The starting design was a nanobody set against a largely helical face of its target, a core-binding (CB) domain-containing protein from Lachnospiraceae.

Target sequence: MDDLLITDSSVKKLTVNTLFERYMATKNIKERTKKNYIRMWDYRIRNTLGNIRVVDFKTSHVRTFFSALSDEGLAHSTIKGLYGLLNPSFELAVEDGIIRKNPVTGTLGDYGAPAKEKEALILEQ

Starting nanobody: QVQLQESGGGLVQAGGSLRLSCAASGSTRPIRFAGWYRQAPGKQREFVAISIGRFIFPAGSVKGRFTISRDNAKNTVYLQMNSLEPEDTAVYYCNVSYRGNQYWGQGTQVTVSA

Residues are numbered sequentially along each chain, not by an antibody scheme. Binding was never measured; all structures and outcomes here are computed predictions.

In CDR1, binder F33 lay against target T48, F65, A68 and L69. CDR2 covered the area around target H61 and T64, CDR3 reached target Y43 and E72, and the binder's framework met target N47 and N51.

## Candidate 1: Q102V

In CDR3, binder Q102 hydrogen-bonded to the backbone of target Y43. The edit Q102V was disfavored by the calculation. Valine only grazed target Y43 and N47, probably being too short and nonpolar for this polar site.

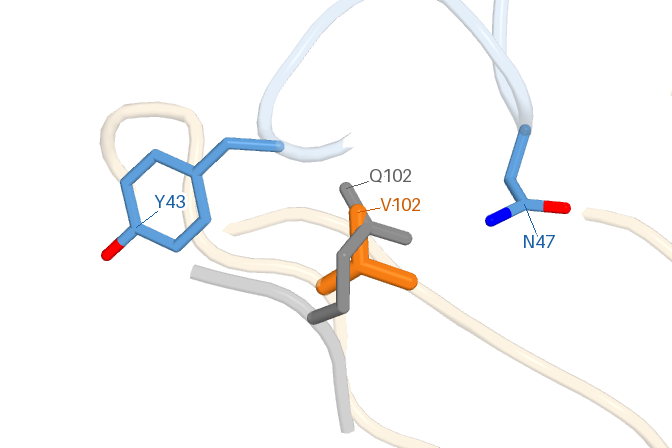
Q102V beside target Y43 and N47, with the old side chain gray, the new one orange and target residues blue. The close-ups each come from a single predicted structure, whose polar contacts are dashed; some don't hold up in repeat predictions, and the text doesn't count them.

## Candidate 2: I52L, N95Y, R99Y

Binder I52 rested on target T48 and L49, N95 brushed target N47, and R99 hydrogen-bonded to target E72. The predicted effect of the three edits was neutral, so they were not kept. Leucine met target H61, T64 and F65 instead, and Y99 retained a backbone bond to target E72. Y95 contacted target N47, but binder Y37 lost its bond to that residue's backbone, so gains and losses may have cancelled.

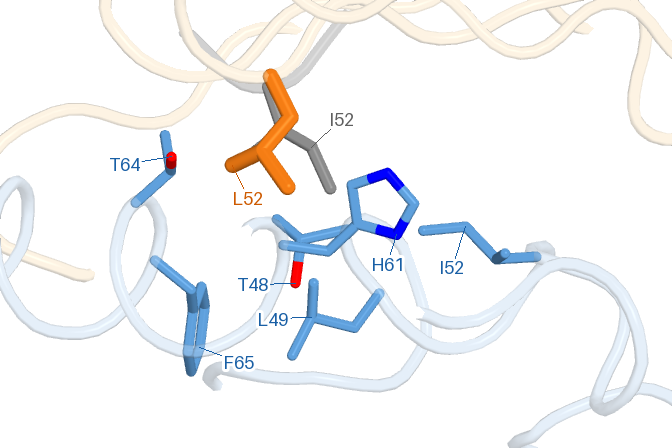
Binder I52L among target T48, L49, H61, T64 and F65.

## Candidate 3: F55Y, N95T, R99N

Binder F55 lay along target S60, H61 and T64, while N95 and R99 faced target N47 and E72, respectively. This candidate scored below the starting design. Y55 let go of target S60, T95 made no lasting contact, and N99 held target E72 only through its own backbone. These thinner contacts could explain the result, though no edit was isolated.

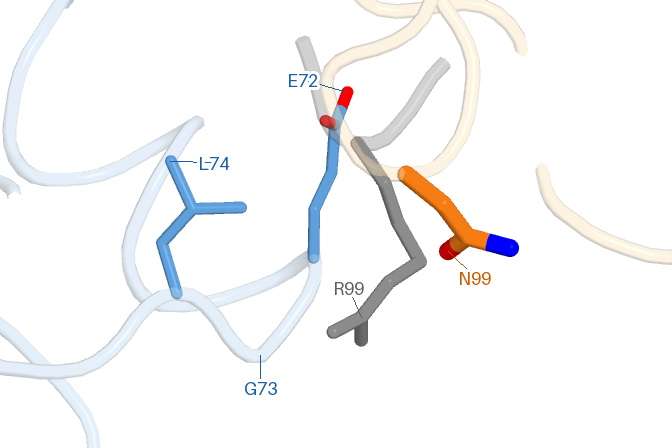
R99N near target E72, G73 and L74.

## Candidate 4: I50F, N95Y

Binder I50 skimmed the target surface around T48, and N95 lightly touched target N47. Making both aromatic was expected to leave affinity about unchanged, and the start remained the running best. The rings settled on target T48 and N47, but binder Y37 and W104 each lost a contact with target N47, which suggests an even trade.

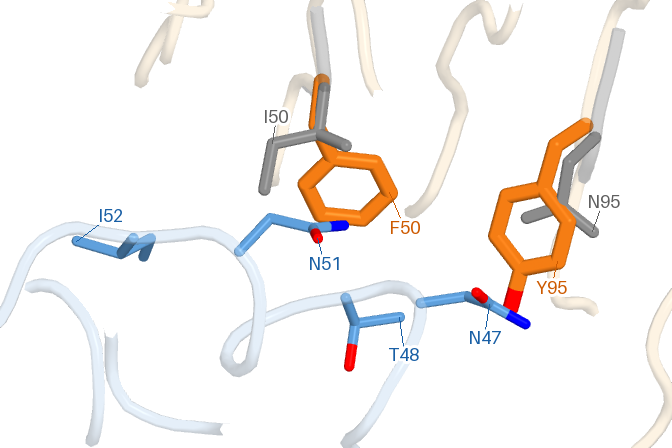
I50F and N95Y facing target N47, T48, N51 and I52.

## Candidate 5: F33W

Binder F33 occupied the mostly nonpolar patch of target T48, F65, A68 and L69. For F33W, the predicted effect was strongly negative. Tryptophan touched target T48, L49 and F65 but left A68 and L69, and binder I52 lost target L49. The larger ring probably fitted poorly and disturbed its neighbors.

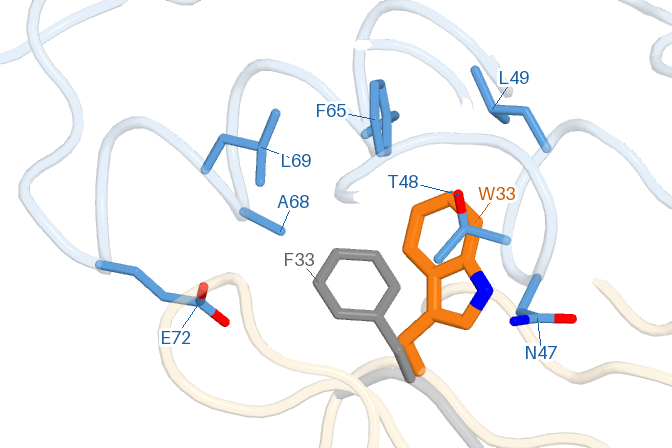
F33W among target T48, L49, F65, A68 and L69.

## Candidate 6: F33I

F33I put a smaller, branched side chain on the same patch. It was favored by the calculation and became the running best. Isoleucine kept target T48, F65 and A68. Elsewhere, binder I50 replaced binder I52 on target T48, R29 bonded to the backbone of target D71, and Q102 lost its bond to target Y43. A compact hydrophobic residue may have let the surfaces settle together better.

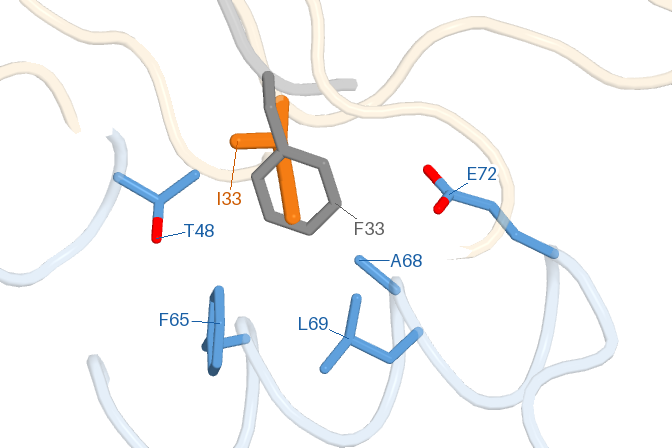
F33I beside target T48, F65, A68 and L69.

## Candidate 7: F55H, F57Y, G100N

Binder F55 contacted target S60, H61 and T64, F57 leaned on target I52 and H61, and G100 grazed target Y43, R44 and E72. The candidate scored about level with the running best and was set aside. H55 added a hydrogen bond to target T64, Y57 bonded to target D56 and the R53 backbone, and N100 made little contact. Burying polar groups costs them their bonds to water, which may have offset the gains.

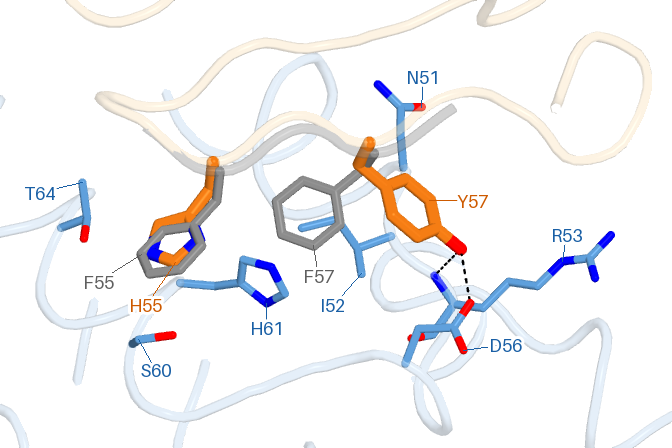
F55H and F57Y near target R53, D56, H61 and T64.

## Candidate 8: Y98M, R99A, G100P

In CDR3, R99 lay against target E72, which its neighbors Y98 and G100 only brushed. Together, the edits were expected to reduce affinity sharply. M98 had no stable contact and A99 lost the backbone bond to target E72, although the P100 backbone bonded to target Y43. Exchanging flexible glycine for rigid proline may have reshaped the loop, but the other edits could also have contributed.

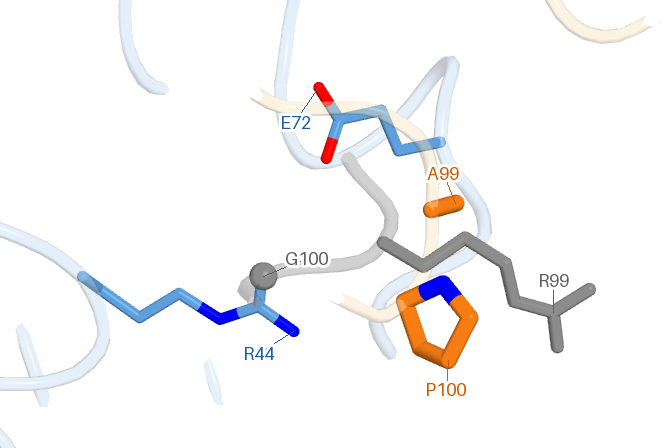
G100P and R99A near target R44 and E72, with the old binder laid onto the new pose.

## Candidate 9: I33Y, F55W

Binder I33 sat on target T48, F65 and A68, and F55 on the target helix around H61. Enlarging both was heavily disfavored by the calculation. The nanobody could not be placed reliably, leaving no contacts to interpret. Crowding at position 33 would agree with F33W, but remains a guess.

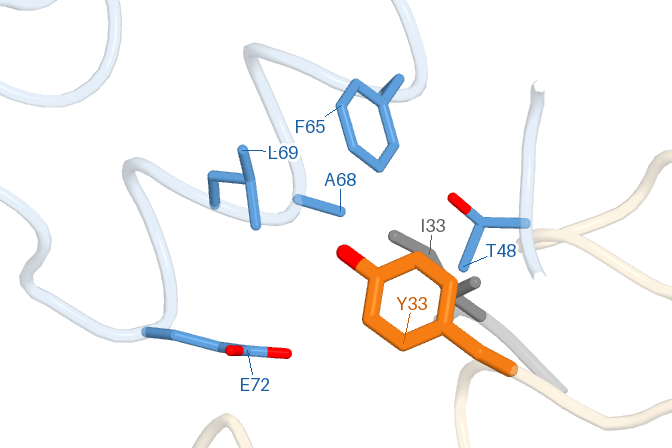
I33Y with target T48, F65, A68 and L69.

## Candidate 10: G100R, N101D

Binder G100 lay loosely near target R44, and N101 hydrogen-bonded to target Y43. With both positions charged, the candidate scored far below the running best. No dependable binding arrangement emerged, so contacts cannot explain the result. Arginine may have been too bulky or been repelled by target R44.

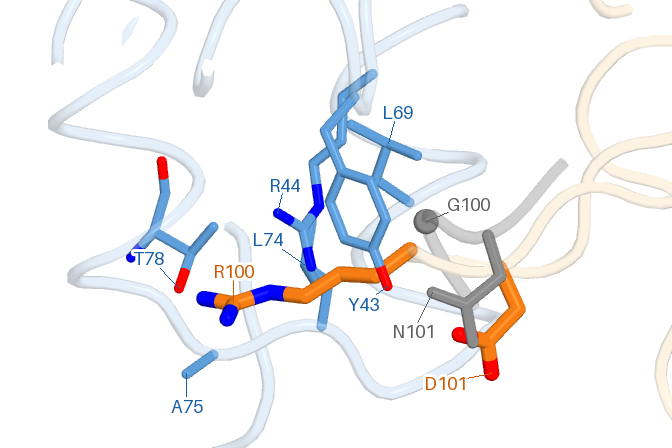
G100R and N101D near target Y43, R44 and L74, with the variant laid onto the earlier design's pose.

## Candidate 11: R29F, F55V

Binder R29 bonded to the backbone of target D71, and F55 spanned target S60, H61 and T64. The pair of edits had a negative predicted effect. F29 rested on target E72, while V55 scarcely reached target H61. Valine was plausibly too short to cover the helix, though it was not tried alone.

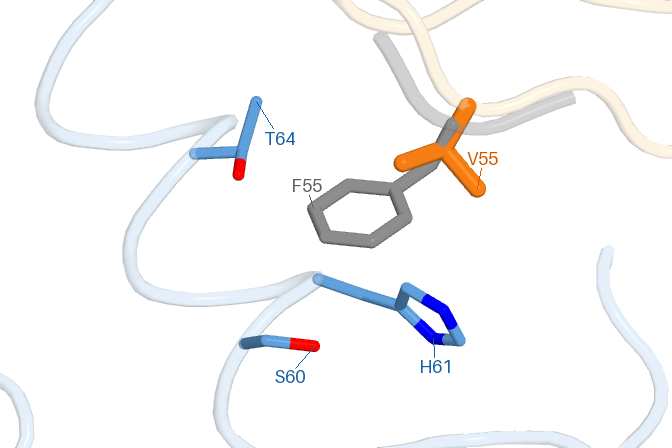
F55V opposite target S60, H61 and T64.

## Candidate 12: F55L, F57Y

These edits replaced two binder phenylalanines that both touched target H61, with F57 also on target I52. The pair was expected to enhance affinity and joined F33I in the running best. Leucine preserved contact with target S60, H61 and T64. Tyrosine stayed on target I52 and hydrogen-bonded to target D56 and the R53 backbone. Candidate 7 made the same bonds without benefit, so the gain probably depended on the accompanying residues too.

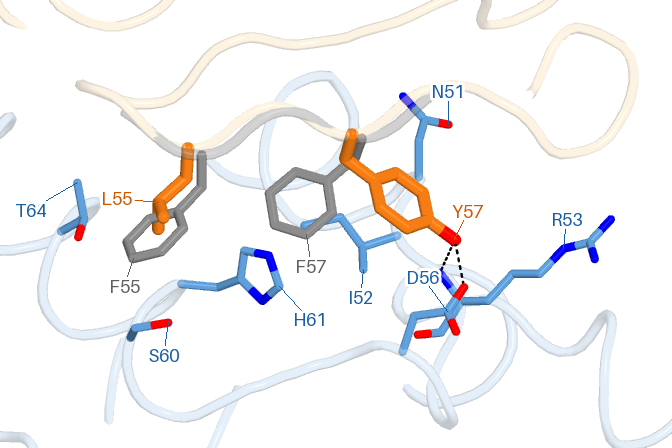
F57Y and F55L against target I52, R53, D56, S60, H61 and T64.

## Candidate 13: Y57L, G100N

Binder Y57 now bonded to target R53 and D56, while G100 still made only glancing contacts. The calculation strongly disfavored this combination. L57 lay on target I52 and H61 without those bonds, and N100 remained peripheral. Binder L55 also lost target S60, and R99 its bond to the backbone of target E72. Together these losses apparently outweighed new salt bridges from binder R29 and R32 to target E72.

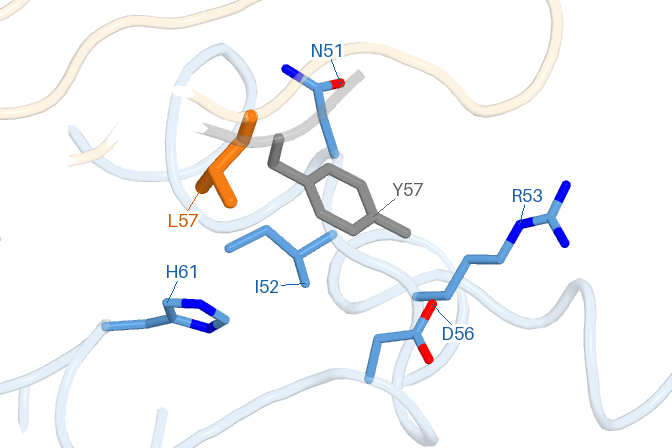
Y57L near target I52, R53, D56 and H61.

## Candidate 14: R29I, Y57W, Y98A

Binder R29 engaged target D71, Y57 held target R53 and D56, and Y98 rested on target E72. The edited design scored below the running best. W57 contacted target I52 and H61 but lacked tyrosine's bonds. Binder I29 and S97 reached target E72, whereas A98 hardly did and R99 lost it altogether. Losses at either site may have been responsible.

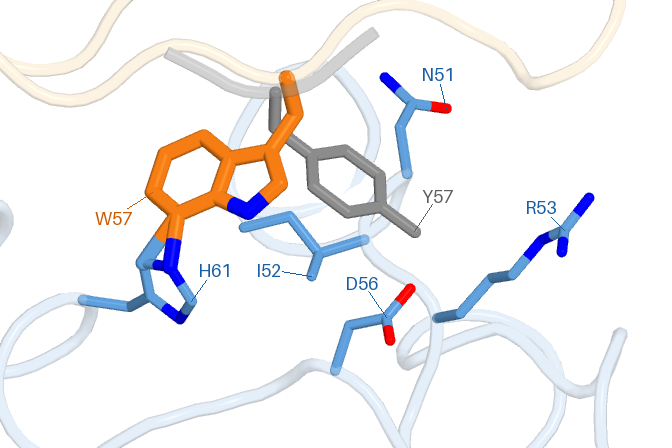
Y57W beside target I52, R53, D56 and H61.

## Candidate 15: Y57P

Y57P alone removed the side chain that bonded to target R53 and D56. Its predicted effect was roughly neutral, and tyrosine stayed in the running best. Proline sat on target I52 and H61, and neighboring binder P58 met target D56. The hydrogen bonds thus appeared dispensable, perhaps because a stiffer loop supplied compensating contact.

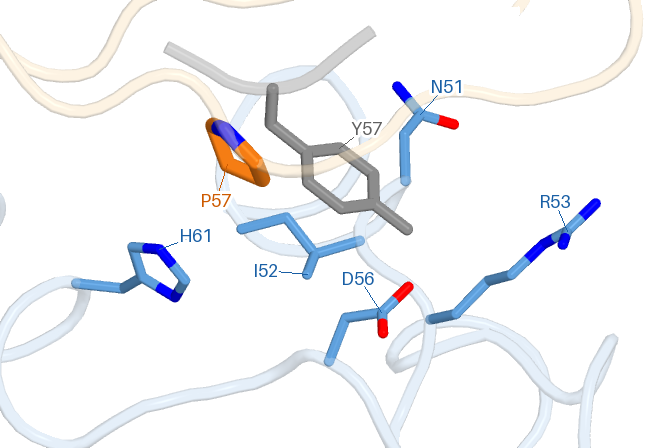
Y57P with target I52, R53, D56 and H61.

## Candidate 16: Y57W, R99F

Both edits removed hydrogen-bonding side chains, Y57 at target R53 and D56 and R99 at target E72. They were expected to reduce affinity greatly. W57 again lacked the bonds. F99 touched target E72, L74 and L121 and kept its own backbone bond, but lost the bond to the backbone of target E72. Added nonpolar surface seemingly did not repay the polar losses.

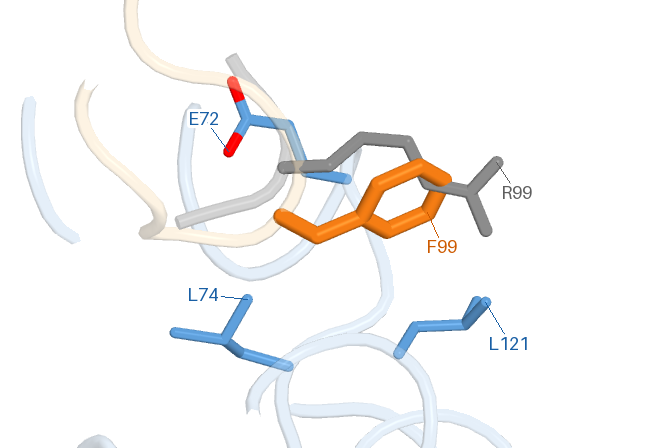
R99F against target E72, L74 and L121.

## Candidate 17: R29F, G53V, N101D

Binder R29 bonded to the backbone of target D71, while G53 and N101 only skimmed target T64 and Y43, respectively. This candidate scored above the running best and replaced it. F29 lay on target E72, V53 covered target T64, and D101 hydrogen-bonded to target Y43. Binder R32 moved its salt bridge from target D71 to E72. Firming up loose contacts probably helped, but no single edit can take the credit. R29F and N101D had each appeared in a disfavored candidate, a reminder that a combination's outcome need not apply to each of its edits.

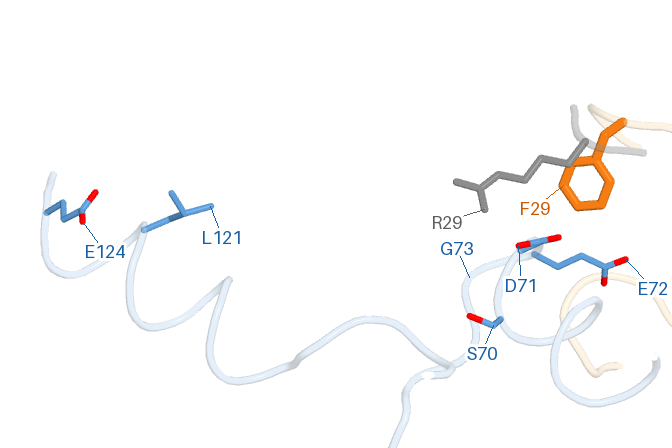
R29F near target D71, E72 and G73.

## What this target wants from a binder

Candidate 17 was the overall best and scored far above the start, carrying R29F, F33I, G53V, F55L, F57Y and N101D in a confidently predicted interface.

Final nanobody: QVQLQESGGGLVQAGGSLRLSCAASGSTFPIRIAGWYRQAPGKQREFVAISIVRLIYPAGSVKGRFTISRDNAKNTVYLQMNSLEPEDTAVYYCNVSYRGDQYWGQGTQVTVSA

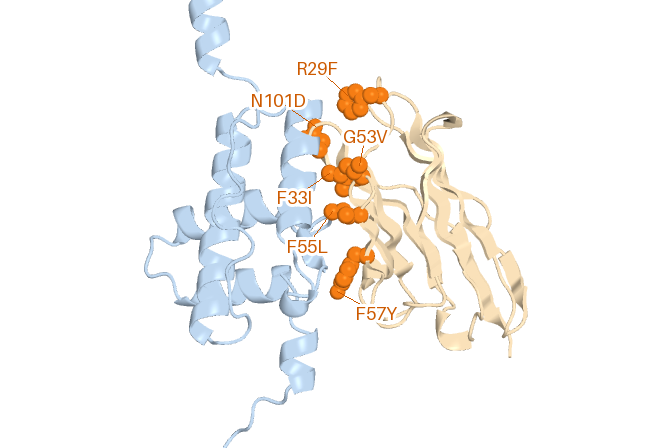
The final complex, with the target pale blue, the binder pale orange and side chains that differ from the start as orange spheres.

The predictions favored a compact hydrophobic residue at binder position 33, against target T48, F65 and A68. Along target S60, H61 and T64, they favored a nonpolar side chain with leucine's reach at binder position 55, accompanied in the best design by valine at 53. At binder position 57, tyrosine suited the mixed surface of target I52 and D56, although proline did about as well.

Around target E72, the favored arrangement combined the ring of binder F29, a salt bridge from R32 and a backbone bond from R99. Binder D101 supplied a polar partner for target Y43, while framework Y37, F47 and W104 covered target N47 and N51.

The calculation disfavored larger aromatics at binder position 33 and valine at 102. It also disfavored combinations containing valine at 55, leucine or tryptophan at 57, or proline or arginine at 100, and no candidate that replaced R99 came out ahead.